# Editing a minibinder against a Eubacteriales putative amidase domain

A phenylalanine on a helix, right beside a methionine, is the most distinctive residue of this site. Around that hydrophobic pair lie a proline, several polar loops and a short acidic stretch. The target is a putative amidase domain-containing protein from Eubacteriales, and the binder is a helical minibinder of 65 residues. All structures and binding effects here are computed rather than measured, so they may be mistaken.

Target sequence: MREYAFKHYNNPNKAFYDFTNLGGDCTNFTSQVIHAGGAPMDSEGKYQWYYYSLNNRSPSWTGVMFLYDYLINNDGLGPHGVDSDFFNVTIGDVIQIDFNDDGIFTHSPVVVQPYIKGSGDLYTLTVAARSYDVFNRPILTYPGVKRYIHLTQYFK

Starting binder: RKINWEYYEYILELLKKKLKKAKKKGASKKRIKNYKKAIKLLKYAVKYKDEDKLFEFYELVQQMN

This is the structural model for those sequences.
Amino acid sequence: MREYAFKHYNNPNKAFYDFTNLGGDCTNFTSQVIHAGGAPMDSEGKYQWYYYSLNNRSPSWTGVMFLYDYLINNDGLGPHGVDSDFFNVTIGDVIQIDFNDDGIFTHSPVVVQPYIKGSGDLYTLTVAARSYDVFNRPILTYPGVKRYIHLTQYFK
Amino acid sequence: RKINWEYYEYILELLKKKLKKAKKKGASKKRIKNYKKAIKLLKYAVKYKDEDKLFEFYELVQQMN
């Protein structure tokens, strides 16, 4: 997951559409990182997460709010998640940002370095993201309300 | 590959819930308008199994990120 994020945060994978000029590419990129870590696409179940083409993708692959609801609710094939916190997310986990504290999350960076327990340095929790292409940016440098999603399993 | 319209019925109900929450938290008029437009597009697409309207829905939701 971290290697994929480093390779592609500023070099979009050509197998996927680059959404930079269509609402942002951050969630699409984060979905690619999760998939590169071994999570299968899920196009057959009640809850779906897949990308085959621009016109044949699920809203959960490219949409911030839909990715959250997929990860929390999925009980079948594909990635599964739970609500978590700053101290407990690991590499490949998702942090989402509500910049305006209006209940609307609009950014989905992916964790590339977990908080270093015992360090006393809260800036050690870092993310990668696209649209404002960053690698290893401390999550606390983003304004707004964050929610933390810990991935529990990738299949079944 | 067949489109799973039952999944999009779930997504429609999800959008309605998120609109209600966004109104309570004081989201901007622009964000509320975009949610309402997305719900309208998806409702039409699901009702008529209209793939063009489903594509319009995808494009709008992507812009709402």

Each step edits the baseline, meaning the best design so far, and is compared with it. The starting binder has no reliably placed pose on the target.

## Step 1: Tyr7Phe and Phe55Met

Together, Tyr7Phe and Phe55Met are predicted to be neutral. One removes a hydroxyl from the binder's first helix, and the other swaps a ring for a flexible chain in its third. The pose remains uncertain, and neither edit is kept.

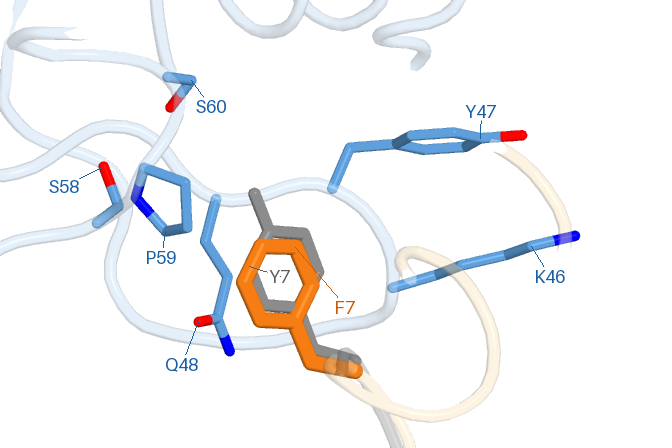
Tyr7Phe with target Tyr47, Gln48 and Pro59; close-ups show the old side chain in gray, the new one in orange and target residues in blue. Throughout, dashed lines are the polar contacts of just the one model drawn; the text counts only contacts that most of the models share.

## Step 2: Lys25Arg

Lys25Arg comes out behind in the prediction and is dropped. This first-helix position stays positive but gains a broader charged group. With no dependable pose, contacts cannot explain the loss.

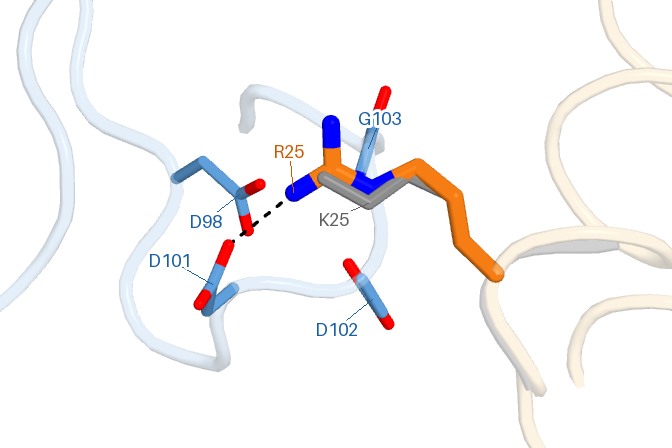
Lys25Arg with target Asp101, Asp102 and Gly103.

## Step 3: Lys25Arg and Gln63Glu

Pairing Lys25Arg with Gln63Glu leaves predicted affinity about level with the baseline. The added negative charge in the third helix may offset the arginine's cost, but the binder is still too poorly placed to say how. The baseline stands.

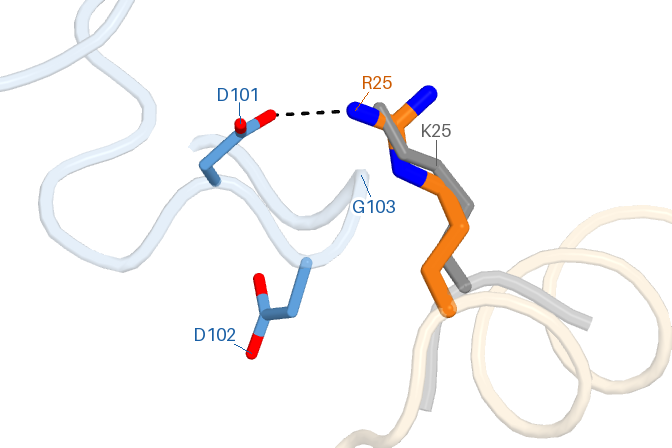
Lys25Arg with target Asp101, Asp102 and Gly103.

## Step 4: Tyr10Phe

Tyr10Phe makes little difference in silico. Removing this first-helix hydroxyl leaves the pose unresolved, so the result says little about its value. Tyr10 stays.

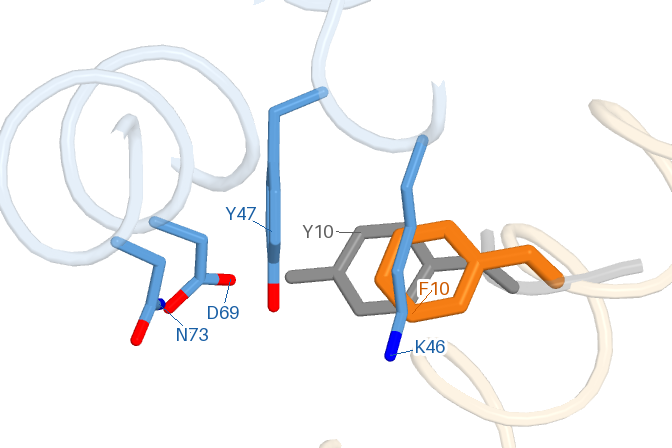
Tyr10Phe with target Lys46, Tyr47 and Asp69.

## Step 5: Arg1Met

With Arg1Met, the binder is about as likely to bind as before, by the model. Trading a charged side chain for a hydrophobic one at the N-terminus yields no clear interface, and the edit is set aside.

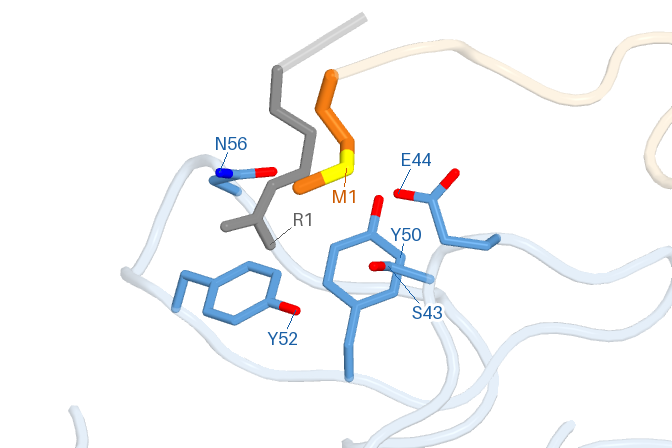
Arg1Met with target Ser43, Glu44 and Tyr52.

## Step 6: Val61Gly

Val61Gly is also predicted to be neutral. Glycine removes the side chain and tends to loosen a helix, here the third, but there is no defined interface against which to judge that. Valine remains.

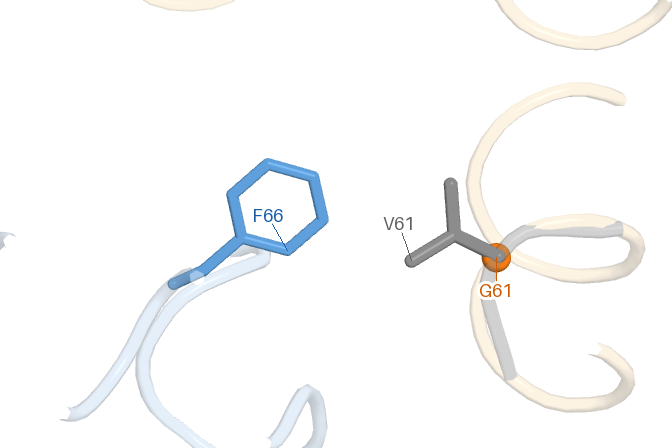
Val61Gly with target Phe66.

## Step 7: Ala22Leu and Val61Leu

The combination of Ala22Leu and Val61Leu underperforms in silico and is discarded. Both add hydrophobic bulk, in the first and third helices respectively. The pose stays uncertain, and the loss cannot be assigned to either one.

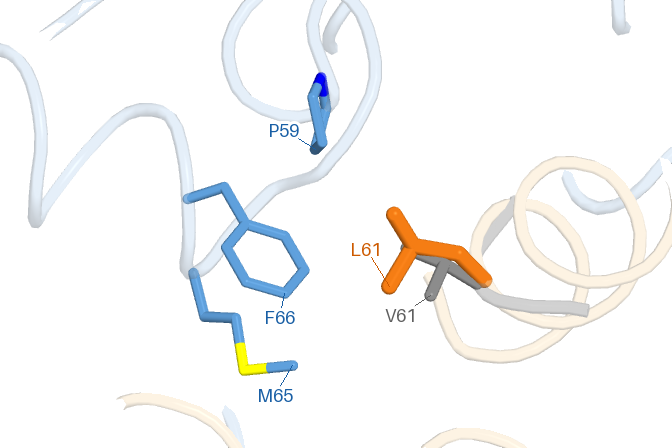
Val61Leu with target Pro59, Met65 and Phe66.

## Step 8: Asn4Ser and Tyr7Phe

With Asn4Ser and Tyr7Phe, predicted affinity falls. The edits shorten a polar residue in the binder's opening loop and remove the nearby tyrosine hydroxyl. No trustworthy contacts are available to explain this, and neither is kept.

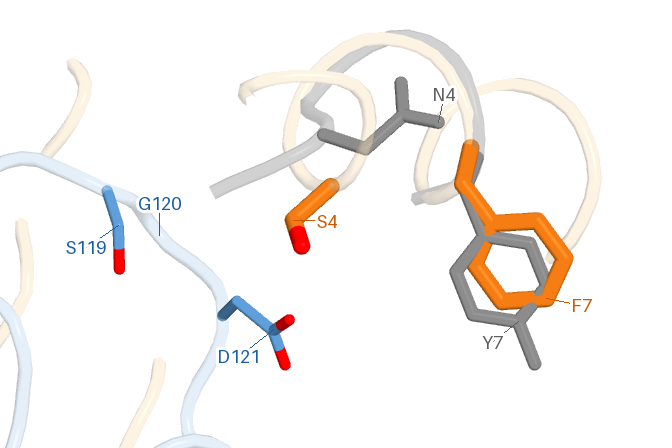
Asn4Ser and Tyr7Phe with target Ser119, Gly120 and Asp121, the old binder laid onto the new pose.

## Step 9: Asn4Leu

Asn4Leu comes out even in the prediction. A hydrophobic side chain in that loop does not settle the pose, so the starting sequence is still the baseline.

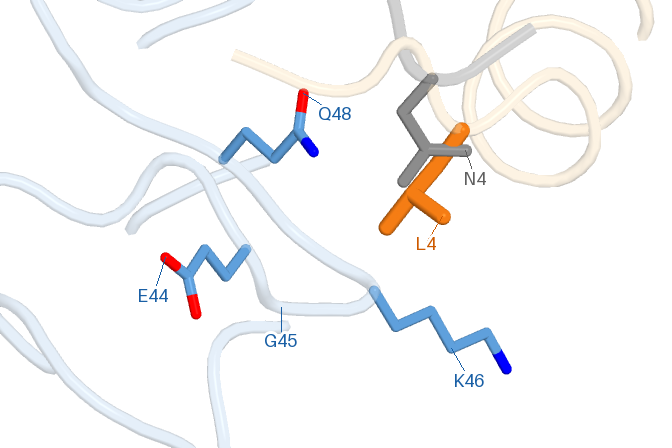
Asn4Leu with target Gly45, Lys46 and Gln48.

## Step 10: Lys18Phe

Lys18Phe comes out far ahead in the prediction and becomes the baseline. The binder now has a well-defined pose, with the new ring on its first helix resting against target Met65 and Phe66.

Lysine carries a charge that is costly to bury, whereas phenylalanine offers a broad nonpolar face suited to methionine and another ring. That match plausibly anchors the helix. Along the same helix, binder Ile11 and Leu14 also lie against target Phe66, and Tyr10 hydrogen-bonds to target Asp69.

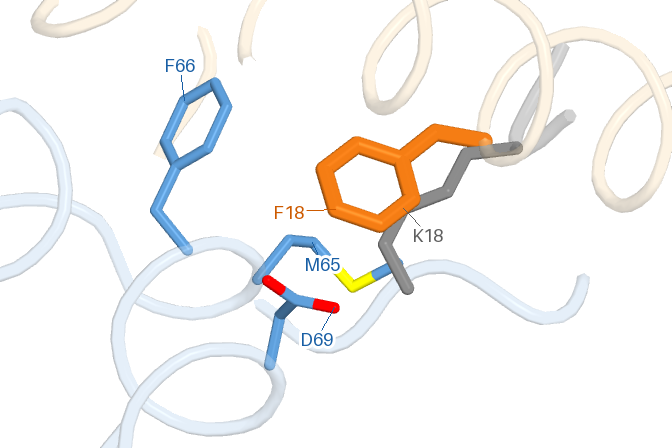
Lys18Phe with target Met65, Phe66 and Asp69.

## Step 11: Tyr10Trp and Leu14Asn

Tyr10Trp with Leu14Asn is predicted to be strongly deleterious. Binder Tyr10 sits against target Lys46 and Tyr47 while bonding to Asp69. Tryptophan reaches Tyr47, Asp69 and Asn73 but lacks that hydrogen bond. Binder Leu14 covers target Phe66 and Asp69, whereas asparagine only grazes Asp69.

The damage spreads: binder Phe18 leaves target Phe66, Ile11 leaves Pro59 and Lys21 leaves Gly103. New hydrogen bonds near the binder's N-terminus do not compensate. Disrupted hydrophobic packing is a likely cause, though the two edits cannot be separated. Both are dropped.

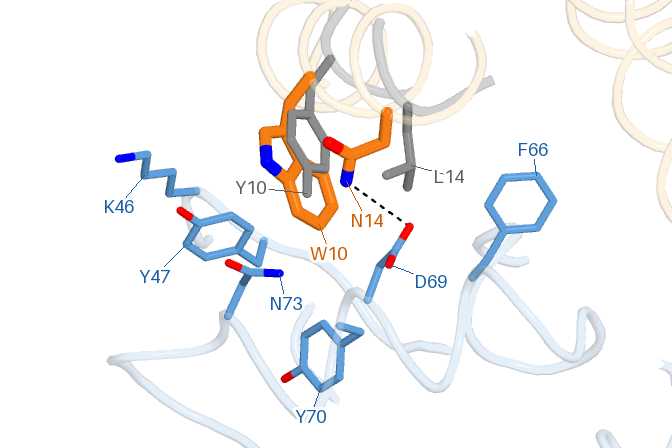
Tyr10Trp and Leu14Asn with target Tyr47, Phe66 and Asp69.

## Step 12: Ala27Met and Asn65Asp

With Ala27Met and Asn65Asp, the binder is far less likely to bind, by the model, and it loses its defined pose. In the baseline, loop residue Ala27 nestles against target Asp102, and the C-terminal Asn65 hydrogen-bonds to the backbone of target Thr62 and Val64.

Methionine may be too large for the first spot. Aspartate cannot donate side-chain hydrogen bonds as asparagine can, which may undo the second. Either could be responsible, and the baseline is unchanged.

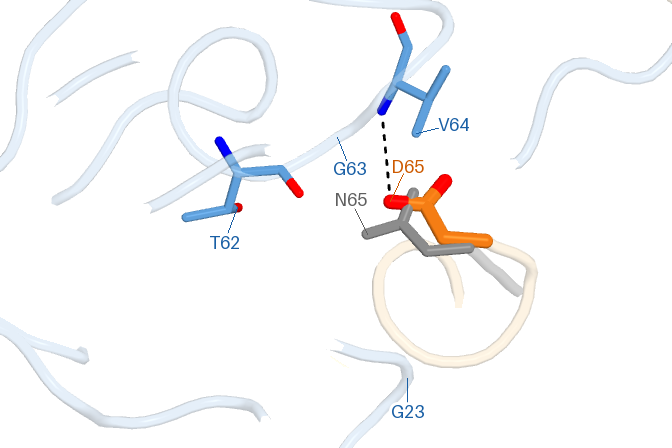
Asn65Asp with target Thr62, Gly63 and Val64.

## Step 13: Ile11Leu and Leu14His

Predicted affinity falls sharply with Ile11Leu and Leu14His, so neither is carried forward. Leucine at binder position 11 retains isoleucine's contacts with target Pro59 and Phe66. Histidine at 14 gains a hydrogen bond to target Asp69 but gives up Phe66, and binder Phe18 again slips off that ring.

This echoes step 11. Both designs put a polar residue at 14 and lose the same packing, which suggests that leucine matters there, although neither tests it alone.

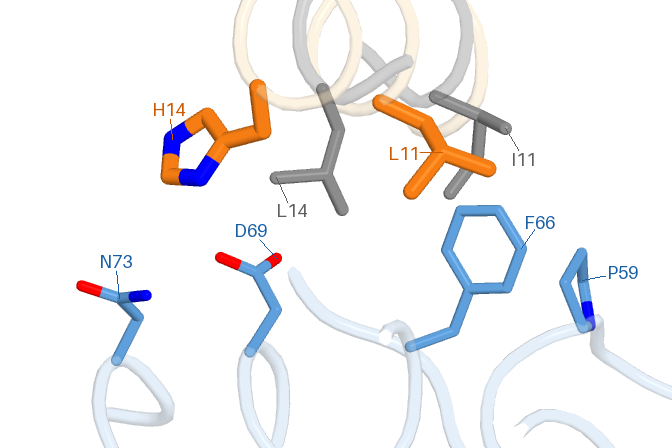
Ile11Leu and Leu14His with target Pro59, Phe66 and Asp69.

## Step 14: Phe55Tyr

Phe55Tyr outperforms the baseline in silico and replaces it. Both rings lie against target Asn55 from the binder's third helix. A hydroxyl may suit this polar surroundings better, but no new hydrogen bond appears, so the contacts leave the gain unexplained.

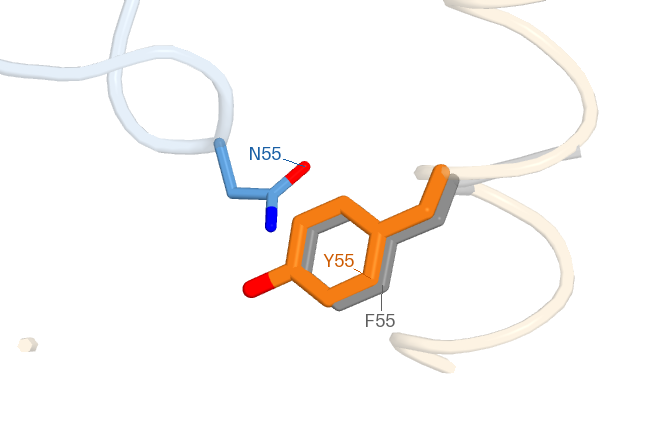
Phe55Tyr with target Asn55.

## Step 15: Asn4Asp and Tyr58Leu

Asn4Asp together with Tyr58Leu is predicted to be beneficial, and both join the baseline. Binder Asn4 only brushes target Gly45 and Gln48, while aspartate, a good acceptor, hydrogen-bonds to Gln48. In the third helix, Tyr58 rests on target Arg57 and Pro59 and bonds to the Arg57 backbone. The smaller leucine keeps the Pro59 contact and bonds to Arg57 through its own backbone.

Elsewhere, binder Tyr7 gains a hydrogen bond to the Gln48 backbone and contact with Ser58, and Asn65 settles against target Val64. Binder Gln62 loses its bond to Gly24, and Gln63 leaves Leu22. A closer fit around target Gln48 may explain the gain, but neither edit can claim it alone.

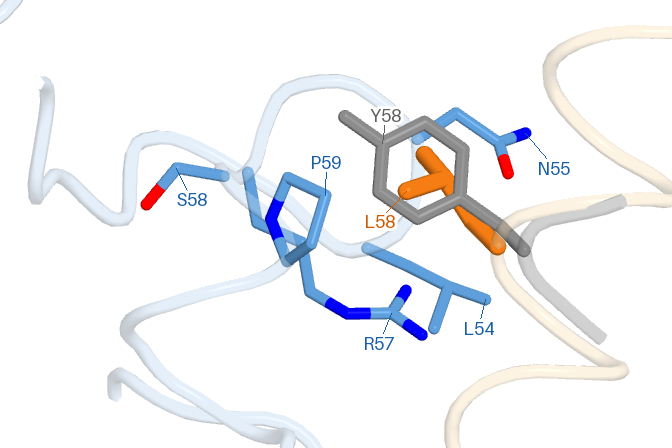
Tyr58Leu with target Arg57, Ser58 and Pro59.

## Step 16: Val61Gln

Val61Gln leaves predicted affinity about where it is and is not kept. Like valine, glutamine at this binder position touches target Phe66. Neighbouring Gln62 gains hydrogen bonds to the backbone of target Leu22 and Gly24, and Gln63 regains Leu22, with no net benefit.

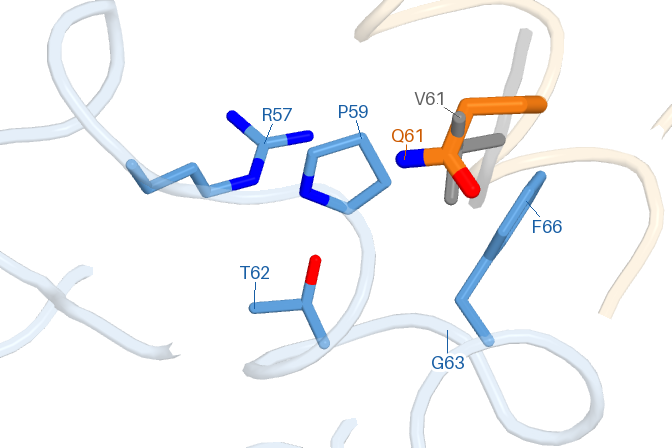
Val61Gln with target Pro59, Thr62 and Phe66.

## Step 17: Val61Arg

Val61Arg comes out behind in the prediction. Arginine also touches target Phe66, and binder Gln62 and Gln63 again pick up contacts, but Asn65 stops packing against target Val64. Since glutamine is tolerated, polarity alone seems an unlikely cause; arginine's charge or length may fit poorly beside the ring. Valine stays.

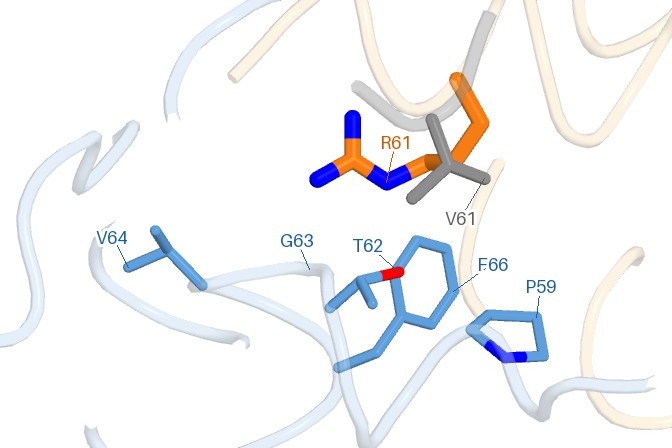
Val61Arg with target Thr62, Val64 and Phe66.

## Step 18: Lys21Ile and Ala27Ser

Lys21Ile with Ala27Ser is predicted to be neutral, and the baseline stands. Isoleucine keeps binder Lys21's contact with target Gly103 while removing a positive charge close to target Arg147. Serine stays against target Asp102, as alanine does, and adds a hydrogen bond. Both changes look sensible, but binder Arg31 loses its packing on Asp102, which may cancel any benefit.

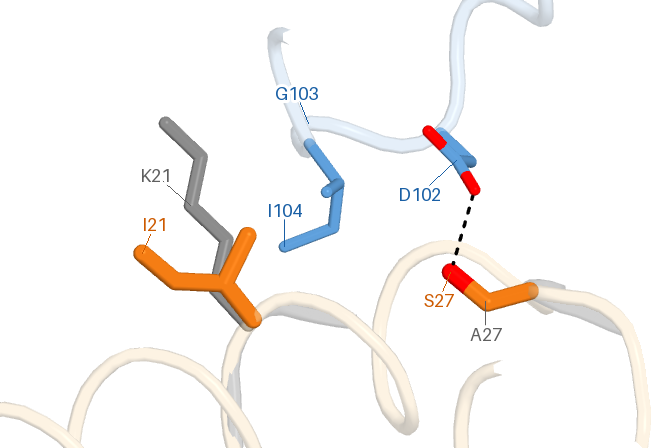
Lys21Ile and Ala27Ser with target Asp102, Gly103 and Ile104.

## The resulting design

The best design carries Asn4Asp, Lys18Phe, Phe55Tyr and Tyr58Leu. It comes out far ahead of the start in the prediction and has a confidently modelled interface.

Final binder: RKIDWEYYEYILELLKKFLKKAKKKGASKKRIKNYKKAIKLLKYAVKYKDEDKLYEFLELVQQMN

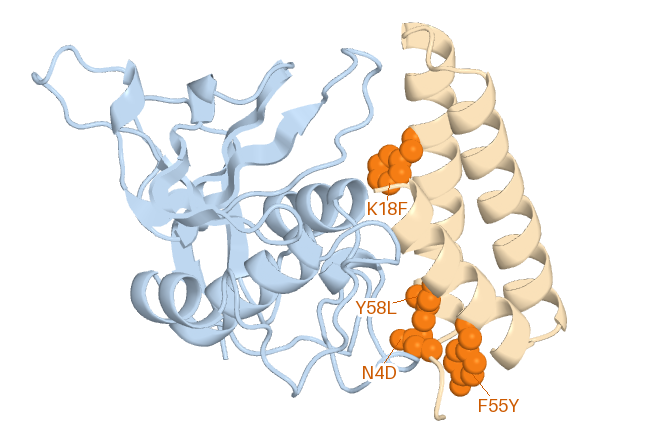
The final complex, with the target in pale blue, the binder in pale orange and side chains that differ from the start as orange spheres.

## What this target wants

Above all, the predictions favor nonpolar cover for target Met65, Phe66 and Pro59. An aromatic ring at binder position 18 has the clearest support. Ile11, Leu14, Leu15 and Val61 complete the cluster around Phe66, while Tyr7, Tyr8, Ile11 and Leu58 meet Pro59.

At the edges, the favored design uses polar partners: binder Asp4 and Tyr7 for target Gln48, Tyr10 for Asp69, and Asn65 for the backbone of Thr62 and Val64. Tyrosine is preferred to phenylalanine at binder position 55. Binder Lys25 and Arg31 form salt bridges with target Asp101 and Asp102 respectively, with a small residue at 27 alongside, though these roles rest mainly on the modelled structure.

The predictions argue against lysine at binder position 18 and arginine at 61. Less certainly, because those edits come in pairs, they also disfavor a polar residue at 14, and bulk at 27 combined with an acid at 65. In these models, extra hydrogen bonds do not make up for lost packing on target Phe66.